Engineer: A phenylalanine on a loop sits between the strand and the helices of this site. The protein is a putative addiction module antidote protein from Ottowia beijingensis, possibly just one domain of it.

The target reads: MALELQDEQRTIRIKTRPFDMANYLGSEAEITEYLRQALEDGDPAELAAALGDIARARGMTQLARDTGLSRESLYESLSGERAPSSETLFKVIRAMGYKLSLQARP

The starting minibinder, 82 residues long, reads: MSKFEKEDISLRFAVARMYFYQFYGRRNSAKIIKYPDGSLELSEEFLEEFLKELKEMLKKRGFSEEAIERGVEFFKEMLLEQ

Co-folded model of the target and the binder:
């Protein structure tokens, strides 16, 4: 009884709007900052998801053409469910017109 | 692009990324019940801790108190917009 009442009294239900990060990626400055932050954290699955968001904002069909991967393979690899292969990451980053460089962390 | 525009972009993505991974993300789904109508059910303690962690993260990244307040308002816009 007390545990159930405590849990019920401490929960709330809130209405949210649909969220898609691609809707916030309308400029190169936004895309570049989004990628910078995703790389800073060092989470490979989050980086894959960030690249997926950018691909949807720019066009998944064109990315597939430029990487030589199927749209299905890109969707799965960039879903953020798991870390993609390093080969896929480099192909996607290169196709998007970026390159990786290293900077020592402060 | 101006210094203020660059800070605002950086702030919005810092907030959006934390919101995405904590509320919609694959890492915290056990603490949030998602309903088909798009509403979320969660404890007030989780929301309070999230807001505290959000402010601490923004402070650690060097945002001013005024920018942190804008970040909290942006989070509310994402969460409560109907």
């Amino acid at each position: 009884m007390a545990l159930e009442l405590q849990d019920e009294q401490r929960t709330i239900r809130i209405k949210t709007r649909p969220f898609d990060m691609a809707n916030y990626l309308g400029s190169e400055a936004e895309i570049t900052e989004y990628l910078r932050q995703a790389l800073e954290d060092g989470d490979p699955a989050e980086l894959a998801a960030a690249l997926g968001d950018i691909a949807r904002a720019r066009g998944m069909t064109q990315l597939a053409r430029d990487t030589g991967l199927s749209r299905e393979s890109l969707y799965e690899s960039l879903s953020g469910e798991r870390a993609p292969s390093s080969e896929t990451l480099f192909k996607v980053i290169r196709a998007m017109g970026y390159k990786l460089s290293l900077q020592a962390r402060p | 692009m101006s210094k203020f525009e660059k800070e605002d972009i950086s702030l919005r993505f810092a907030v959006a990324r934390m919101y995405f991974y904590q509320f919609y993300g694959r890492r915290n789904s056990a603490k949030i019940i998602k309903y088909p109508d798009g509403s979320l059910e969660l404890s007030e303690e989780f929301l309070e801790e999230f807001l505290k962690e959000l402010k601490e993260m923004l402070k650690k990244r060097g945002f001013s108190e005024e920018a942190i307040e804008r970040g909290v308002e942006f989070f509310k816009e994402m969460l409560l917009e109907q």

How do they meet?

Analyst: Every structure and binding effect here is calculated, not measured. The binder's first helix lies against the target's helices, its second strand pairs with the target's strand, and its third helix reaches target Phe19, the loop residue you mention.

Engineer: Take phenylalanine in place of binder Leu42 and glutamine in place of Phe74. Does this variant bind less or more avidly than its parent, the starting design?

Analyst: Less avidly, by prediction. On the binder's strand, Phe42 shifts the backbone hydrogen bond from target Ile12 to Ile14. In the third helix, Gln74 gives up the contact with target Tyr24. Either could be responsible, and neither is kept.

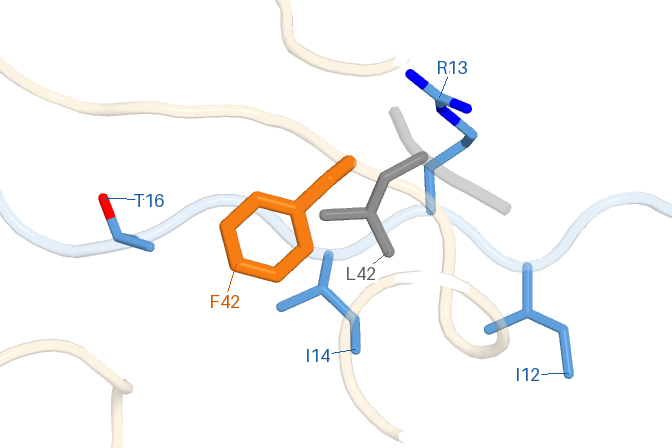
Phenylalanine in place of Leu42 near target Ile12, Ile14 and Thr16, with the old side chain gray, the new one orange and target residues blue. These views use one predicted model apiece and draw its polar contacts as dashes; the description keeps to bonds found in a majority of the models.

Engineer: Does glutamine in place of Phe75 gain or lose affinity?

Analyst: It loses a great deal of predicted affinity. Neither side chain holds a steady target contact, so the interface doesn't explain it. Phe75 may support the binder's own core from the third helix.

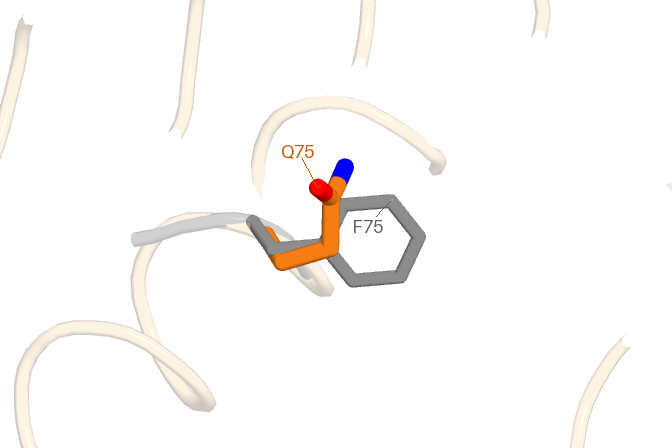
Glutamine in place of Phe75, with no target residue close enough to draw.

Engineer: Phenylalanine in place of Tyr19, with methionine in place of Leu42: gain, loss or wash?

Analyst: A predicted gain, and this becomes the parent. Binder position 19, in the first helix, loses contact with target Phe19, while Met42 keeps only target Ile14. Binder Glu77 adds a hydrogen bond involving the backbone with target Arg17, but the contacts give no clear reason for the gain.

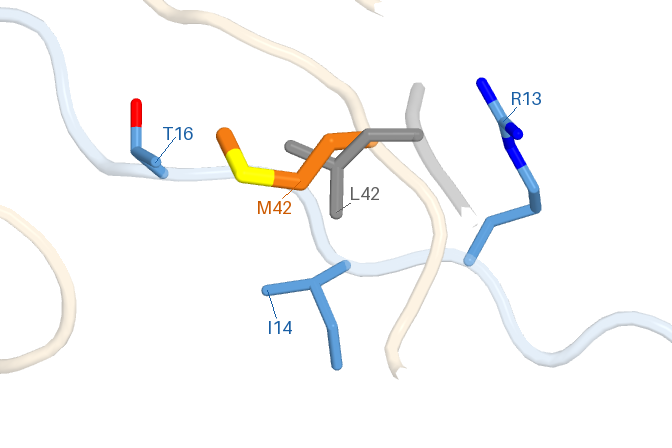
Methionine in place of Leu42 near target Arg13, Ile14 and Thr16, with the old binder overlaid on the new pose.

Engineer: Is binding weaker or stronger with proline in place of Ala14 and glutamine in place of Tyr21?

Analyst: Far weaker in the prediction, with no reliable placement of the binder. Ala14 makes a backbone hydrogen bond with target Gln37, and Tyr21 rests against target Glu46. Proline may disrupt the first helix, though the lost ring could also matter.

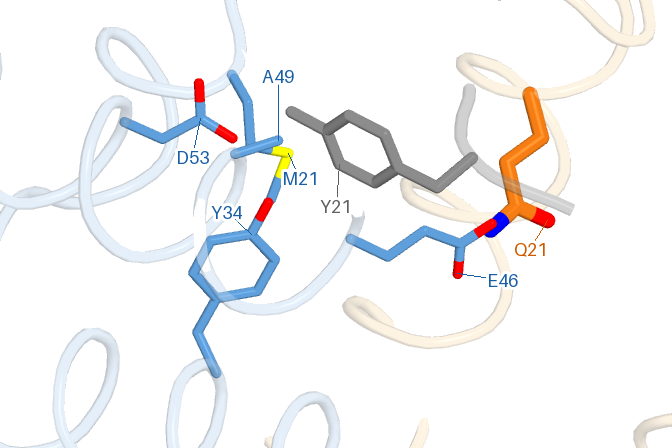
Glutamine in place of Tyr21 near target Tyr34, Glu46, Ala49 and Asp53.

Engineer: What happens to affinity with leucine in place of Tyr35 and arginine in place of Leu80?

Analyst: Predicted affinity hardly moves, so the parent stays. Position 35, on the first strand, has no steady target contact either way. Arg80 drops leucine's contact with target Ile14, which appears dispensable.

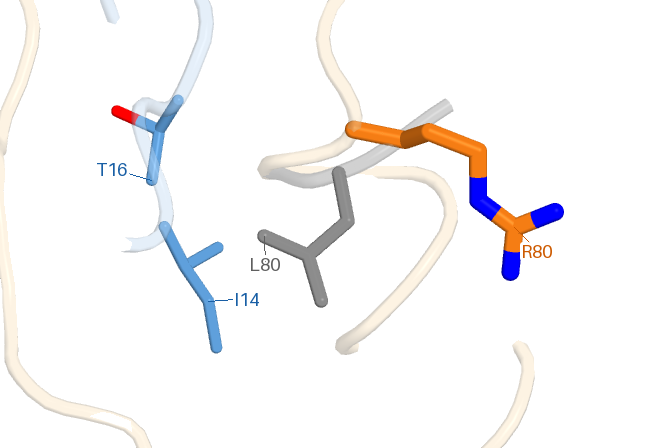
Arginine in place of Leu80 near target Ile14 and Thr16.

Engineer: Quick check on arginine in place of Met78: gain, loss or wash?

Analyst: A large predicted loss. From the third helix, Met78 nestles against target Phe19 and Tyr24, whereas arginine only grazes target Arg17 and Tyr24. A charged tip probably suits that aromatic patch poorly.

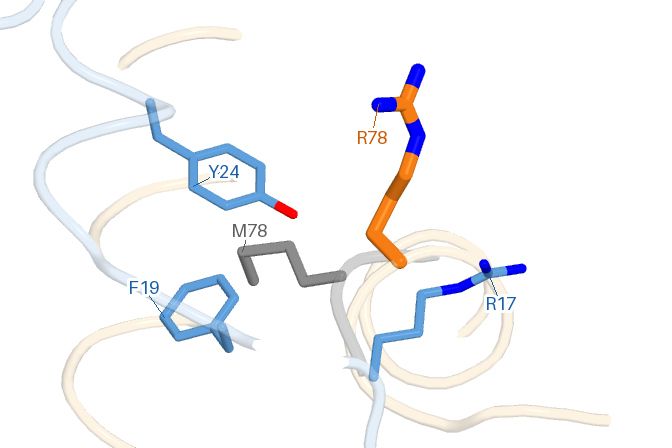
Arginine in place of Met78 near target Arg17, Phe19 and Tyr24.

Engineer: Does glutamate in place of Phe13 bind less or more avidly?

Analyst: Far less avidly, by prediction, and the binder's position becomes uncertain. From the first helix, Phe13 fills a pocket lined by target Met21, Tyr24, Leu25, Glu30 and Tyr34. Burying a negative charge there, beside Glu30, is probably costly.

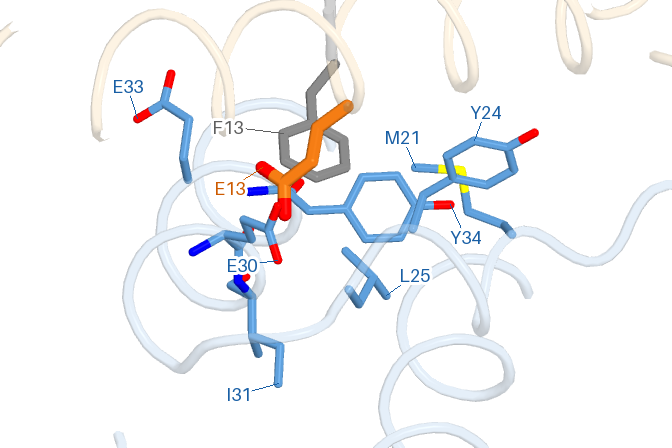
Glutamate in place of Phe13 among target Met21, Tyr24, Leu25, Glu30 and Tyr34.

Engineer: Is affinity gained or lost with tyrosine in place of Met42 and aspartate in place of Met78?

Analyst: Predicted affinity falls sharply. Tyr42 adds packing and a backbone hydrogen bond with target Ile12, but Asp78 trades its packing against target Phe19 and Tyr24 for a backbone hydrogen bond with the latter. Given the arginine result, I suspect position 78, though this pair cannot isolate it.

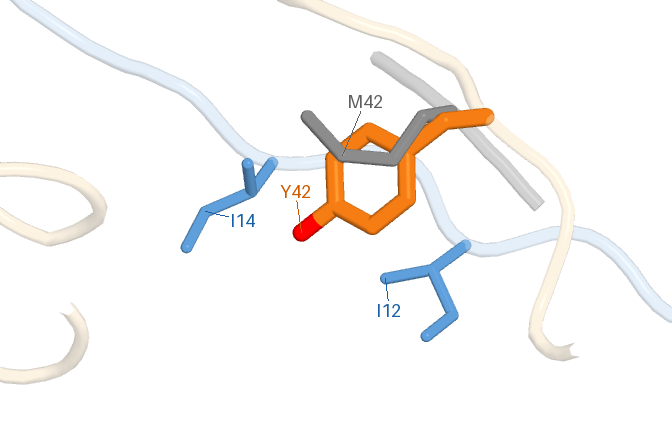
Tyrosine in place of Met42 near target Ile12 and Ile14, with the old binder overlaid.

Engineer: Tryptophan in place of Tyr21, and tyrosine in place of Glu44: gain, loss or wash?

Analyst: A predicted wash, so neither is kept. Trp21 adds a hydrogen bond to target Glu46 and reaches Ala49. Tyr44, in the second helix, extends its contact from target Ile12 to Arg10 and Thr11. Binder Glu77 loses its bond with target Arg17, which may offset these additions.

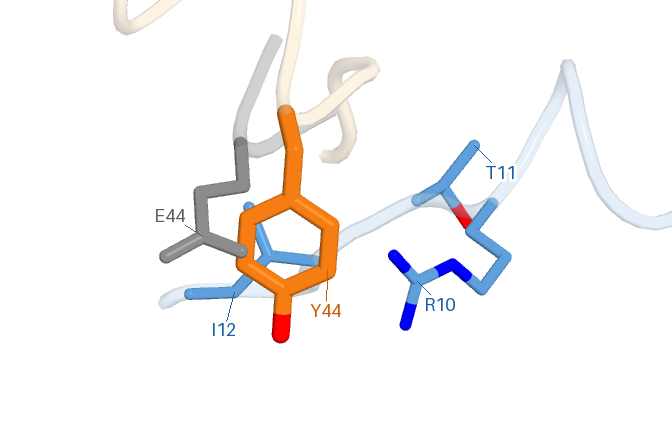
Tyrosine in place of Glu44 near target Arg10, Thr11 and Ile12, with the old binder overlaid.

Engineer: How avidly does the variant with tyrosine in place of Arg12 and leucine in place of Met78 bind?

Analyst: Much less avidly than the parent, as modelled. Position 12, in the first helix, loses only a glancing contact with target Tyr24. Leu78 keeps target Phe19 but loses Tyr24, as does binder Phe13. Methionine's reach may matter as well as its nonpolar character, although Tyr12 could contribute.

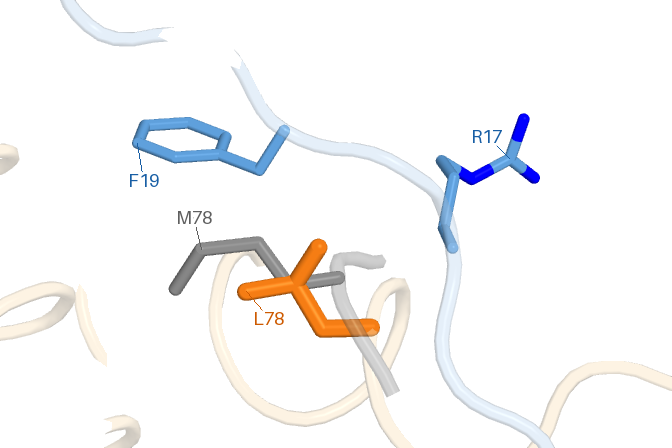
Leucine in place of Met78 near target Arg17 and Phe19, with the old binder overlaid.

Engineer: Does methionine in place of Phe13 gain or lose affinity?

Analyst: It gains predicted affinity and becomes the parent. Met13 keeps target Met21, Glu30 and Tyr34, releases Tyr24 and Leu25, and adds Glu33. Nearby, binder Ile9 reaches target Ala29 and binder Arg17 reaches target Ala38. A flexible nonpolar chain may let the helix settle better than a rigid ring does.

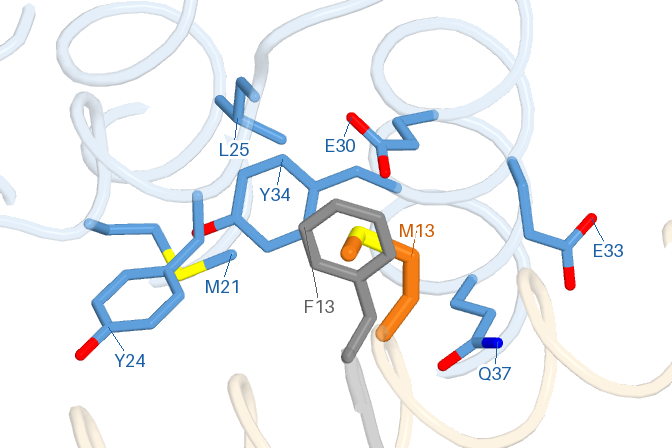
Methionine in place of Phe13 among target Met21, Glu30, Glu33 and Tyr34.

Engineer: Gain, loss or wash for leucine in place of Tyr21 with lysine in place of Glu81?

Analyst: A wash in the prediction, leaving the parent unchanged. Leu21 still touches target Glu46 but loses Ala49 and the hydrogen bonds to Tyr34 and Asp53, suggesting those are not essential. Position 81, near the binder's end, merely stops brushing target Thr16 and Arg17.

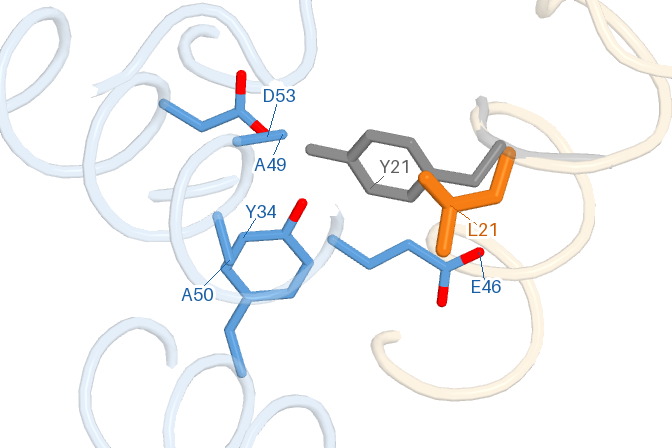
Leucine in place of Tyr21 near target Tyr34, Glu46, Ala49 and Asp53.

Engineer: Is binding less or more avid with arginine in place of Met42 and glycine in place of Ser43?

Analyst: Less avid, by prediction. In this parent, Met42 touches target Ile12 and pairs backbones with it, while Ser43 meets target Gln9. All that disappears, as does binder Asp37's salt bridge with target Arg13. Charge beside isoleucine, or glycine's flexibility, may loosen the strand.

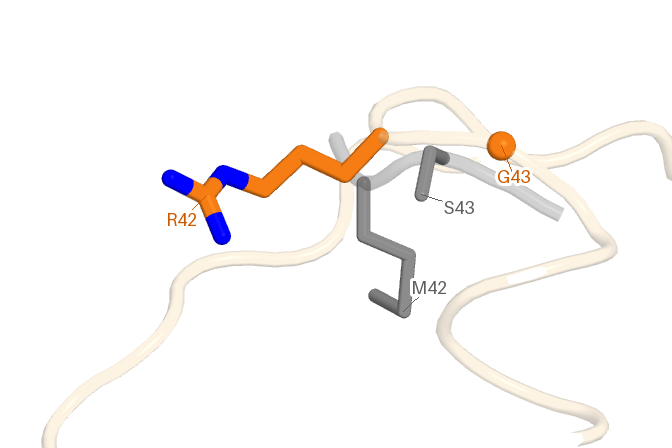
Arginine in place of Met42 and glycine in place of Ser43, with the old binder overlaid and no target residue close enough to draw.

Engineer: Does affinity rise or fall with aspartate in place of Met1 and glycine in place of Ala14?

Analyst: Neither; predicted affinity is about level, and the parent stays. The terminal Met1 only skims target Ala29, so Asp1 forfeits little. Gly14 retains the bond with target Gln37, which runs through the backbone.

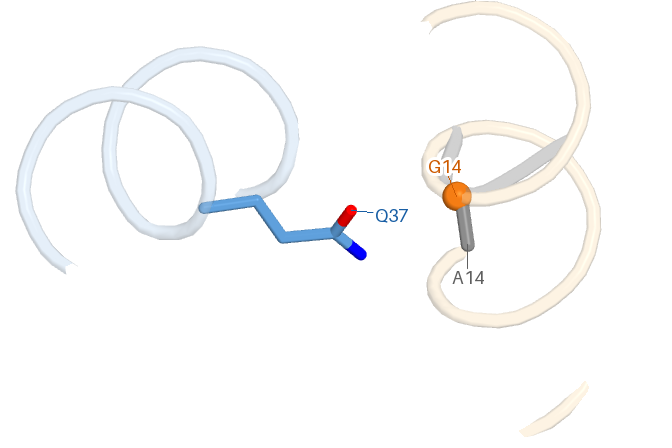
Glycine in place of Ala14 near target Gln37.

Engineer: Now proline in place of Asp37 and threonine in place of Glu45: gain, loss or wash?

Analyst: A predicted loss, and the binder shifts on the target. Loop residue 37 exchanges its salt bridge with target Arg13 for contact with target Phe19, while Thr45 loses a faint touch on target Gln9. The salt bridge may help align the strands.

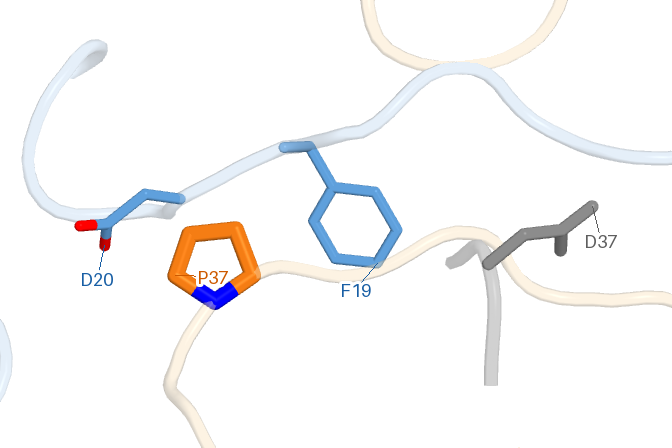
Proline in place of Asp37 near target Phe19 and Asp20, with the old binder overlaid.

Engineer: With glutamine in place of Phe20 and tryptophan in place of Tyr21, is binding less or more avid?

Analyst: More avid, by prediction, making this the parent. Gln20 keeps target Phe19 and Met21, releases Asp20 and Tyr24, and hydrogen bonds to target Tyr34, as Tyr21 does in the previous parent. Trp21 covers target Glu46 and Ala49. Binder Arg26 gains a salt bridge with target Asp53, despite approaching the like-charged Arg56. The side chains may divide polar and packing roles well, but neither earns sole credit.

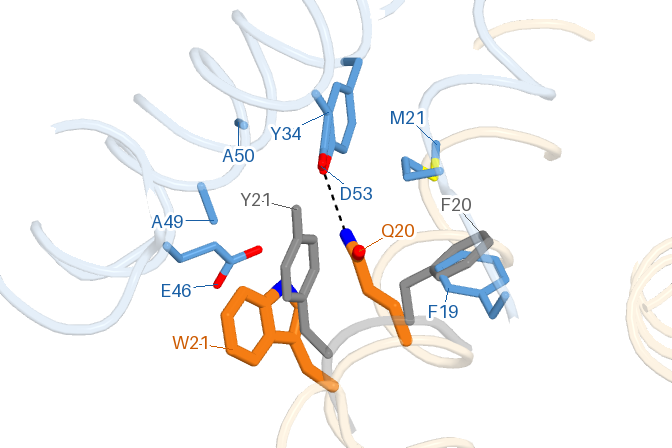
Glutamine in place of Phe20 and tryptophan in place of Tyr21 near target Phe19, Met21, Tyr34, Glu46 and Ala49.

Engineer: Does histidine in place of binder Phe19, with tyrosine in place of Ser39, gain or lose affinity?

Analyst: It loses predicted affinity. Binder position 19 touches target Phe19 both before and after. Tyr39 lies along target Arg13, Ile14 and Lys15 but forfeits serine's hydrogen bond to Arg13. That lost bond, or the more polar ring at 19, may be the cost.

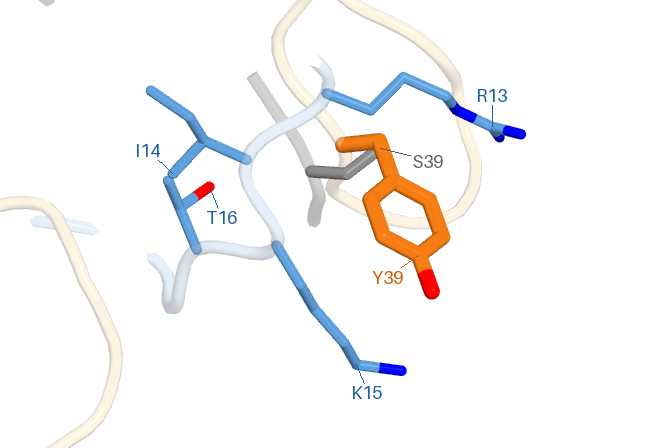
Tyrosine in place of Ser39 near target Arg13, Ile14, Lys15 and Thr16.

Engineer: Which design comes out best overall?

Analyst: The standing parent, with Met13, Phe19, Gln20, Trp21 and Met42. It is predicted to bind far better than the start, and its interface is modelled with confidence.

Its sequence is: MSKFEKEDISLRMAVARMFQWQFYGRRNSAKIIKYPDGSLEMSEEFLEEFLKELKEMLKKRGFSEEAIERGVEFFKEMLLEQ

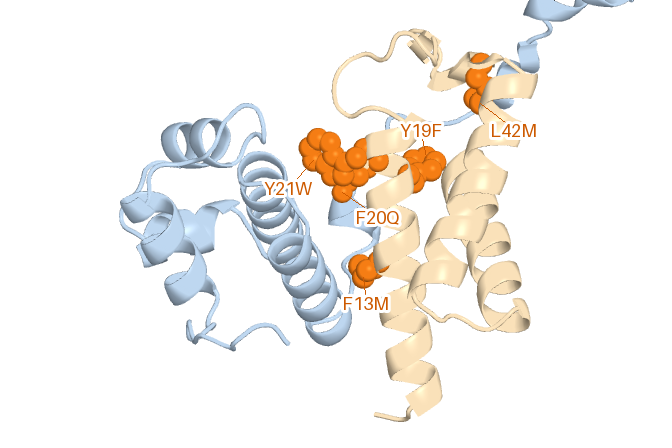
The final complex, with the target pale blue, the binder pale orange and side chains that differ from the start as orange spheres.

Engineer: What does this target want from a binder?

Analyst: The predictions favor flexible, nonpolar methionines at binder position 13, against target Met21 and Tyr34, and at 78, against target Phe19 and Tyr24. They favor Gln20 together with Trp21, pairing a hydrogen bond with a broad ring, and binder Phe19 together with Met42. Throughout the best design, polar contacts complement these: binder Arg17 bridges target Asp41 and Glu46, Asp37 and Ser39 hold target Arg13, and Leu40 and Met42 pair backbones with the target's strand. The predictions argue for keeping Phe75, although it makes no steady target contact, and against charge at 13 or 78. Less certainly, since these come in pairs, they discourage proline at 14 or 37 and arginine with glycine at 42 and 43.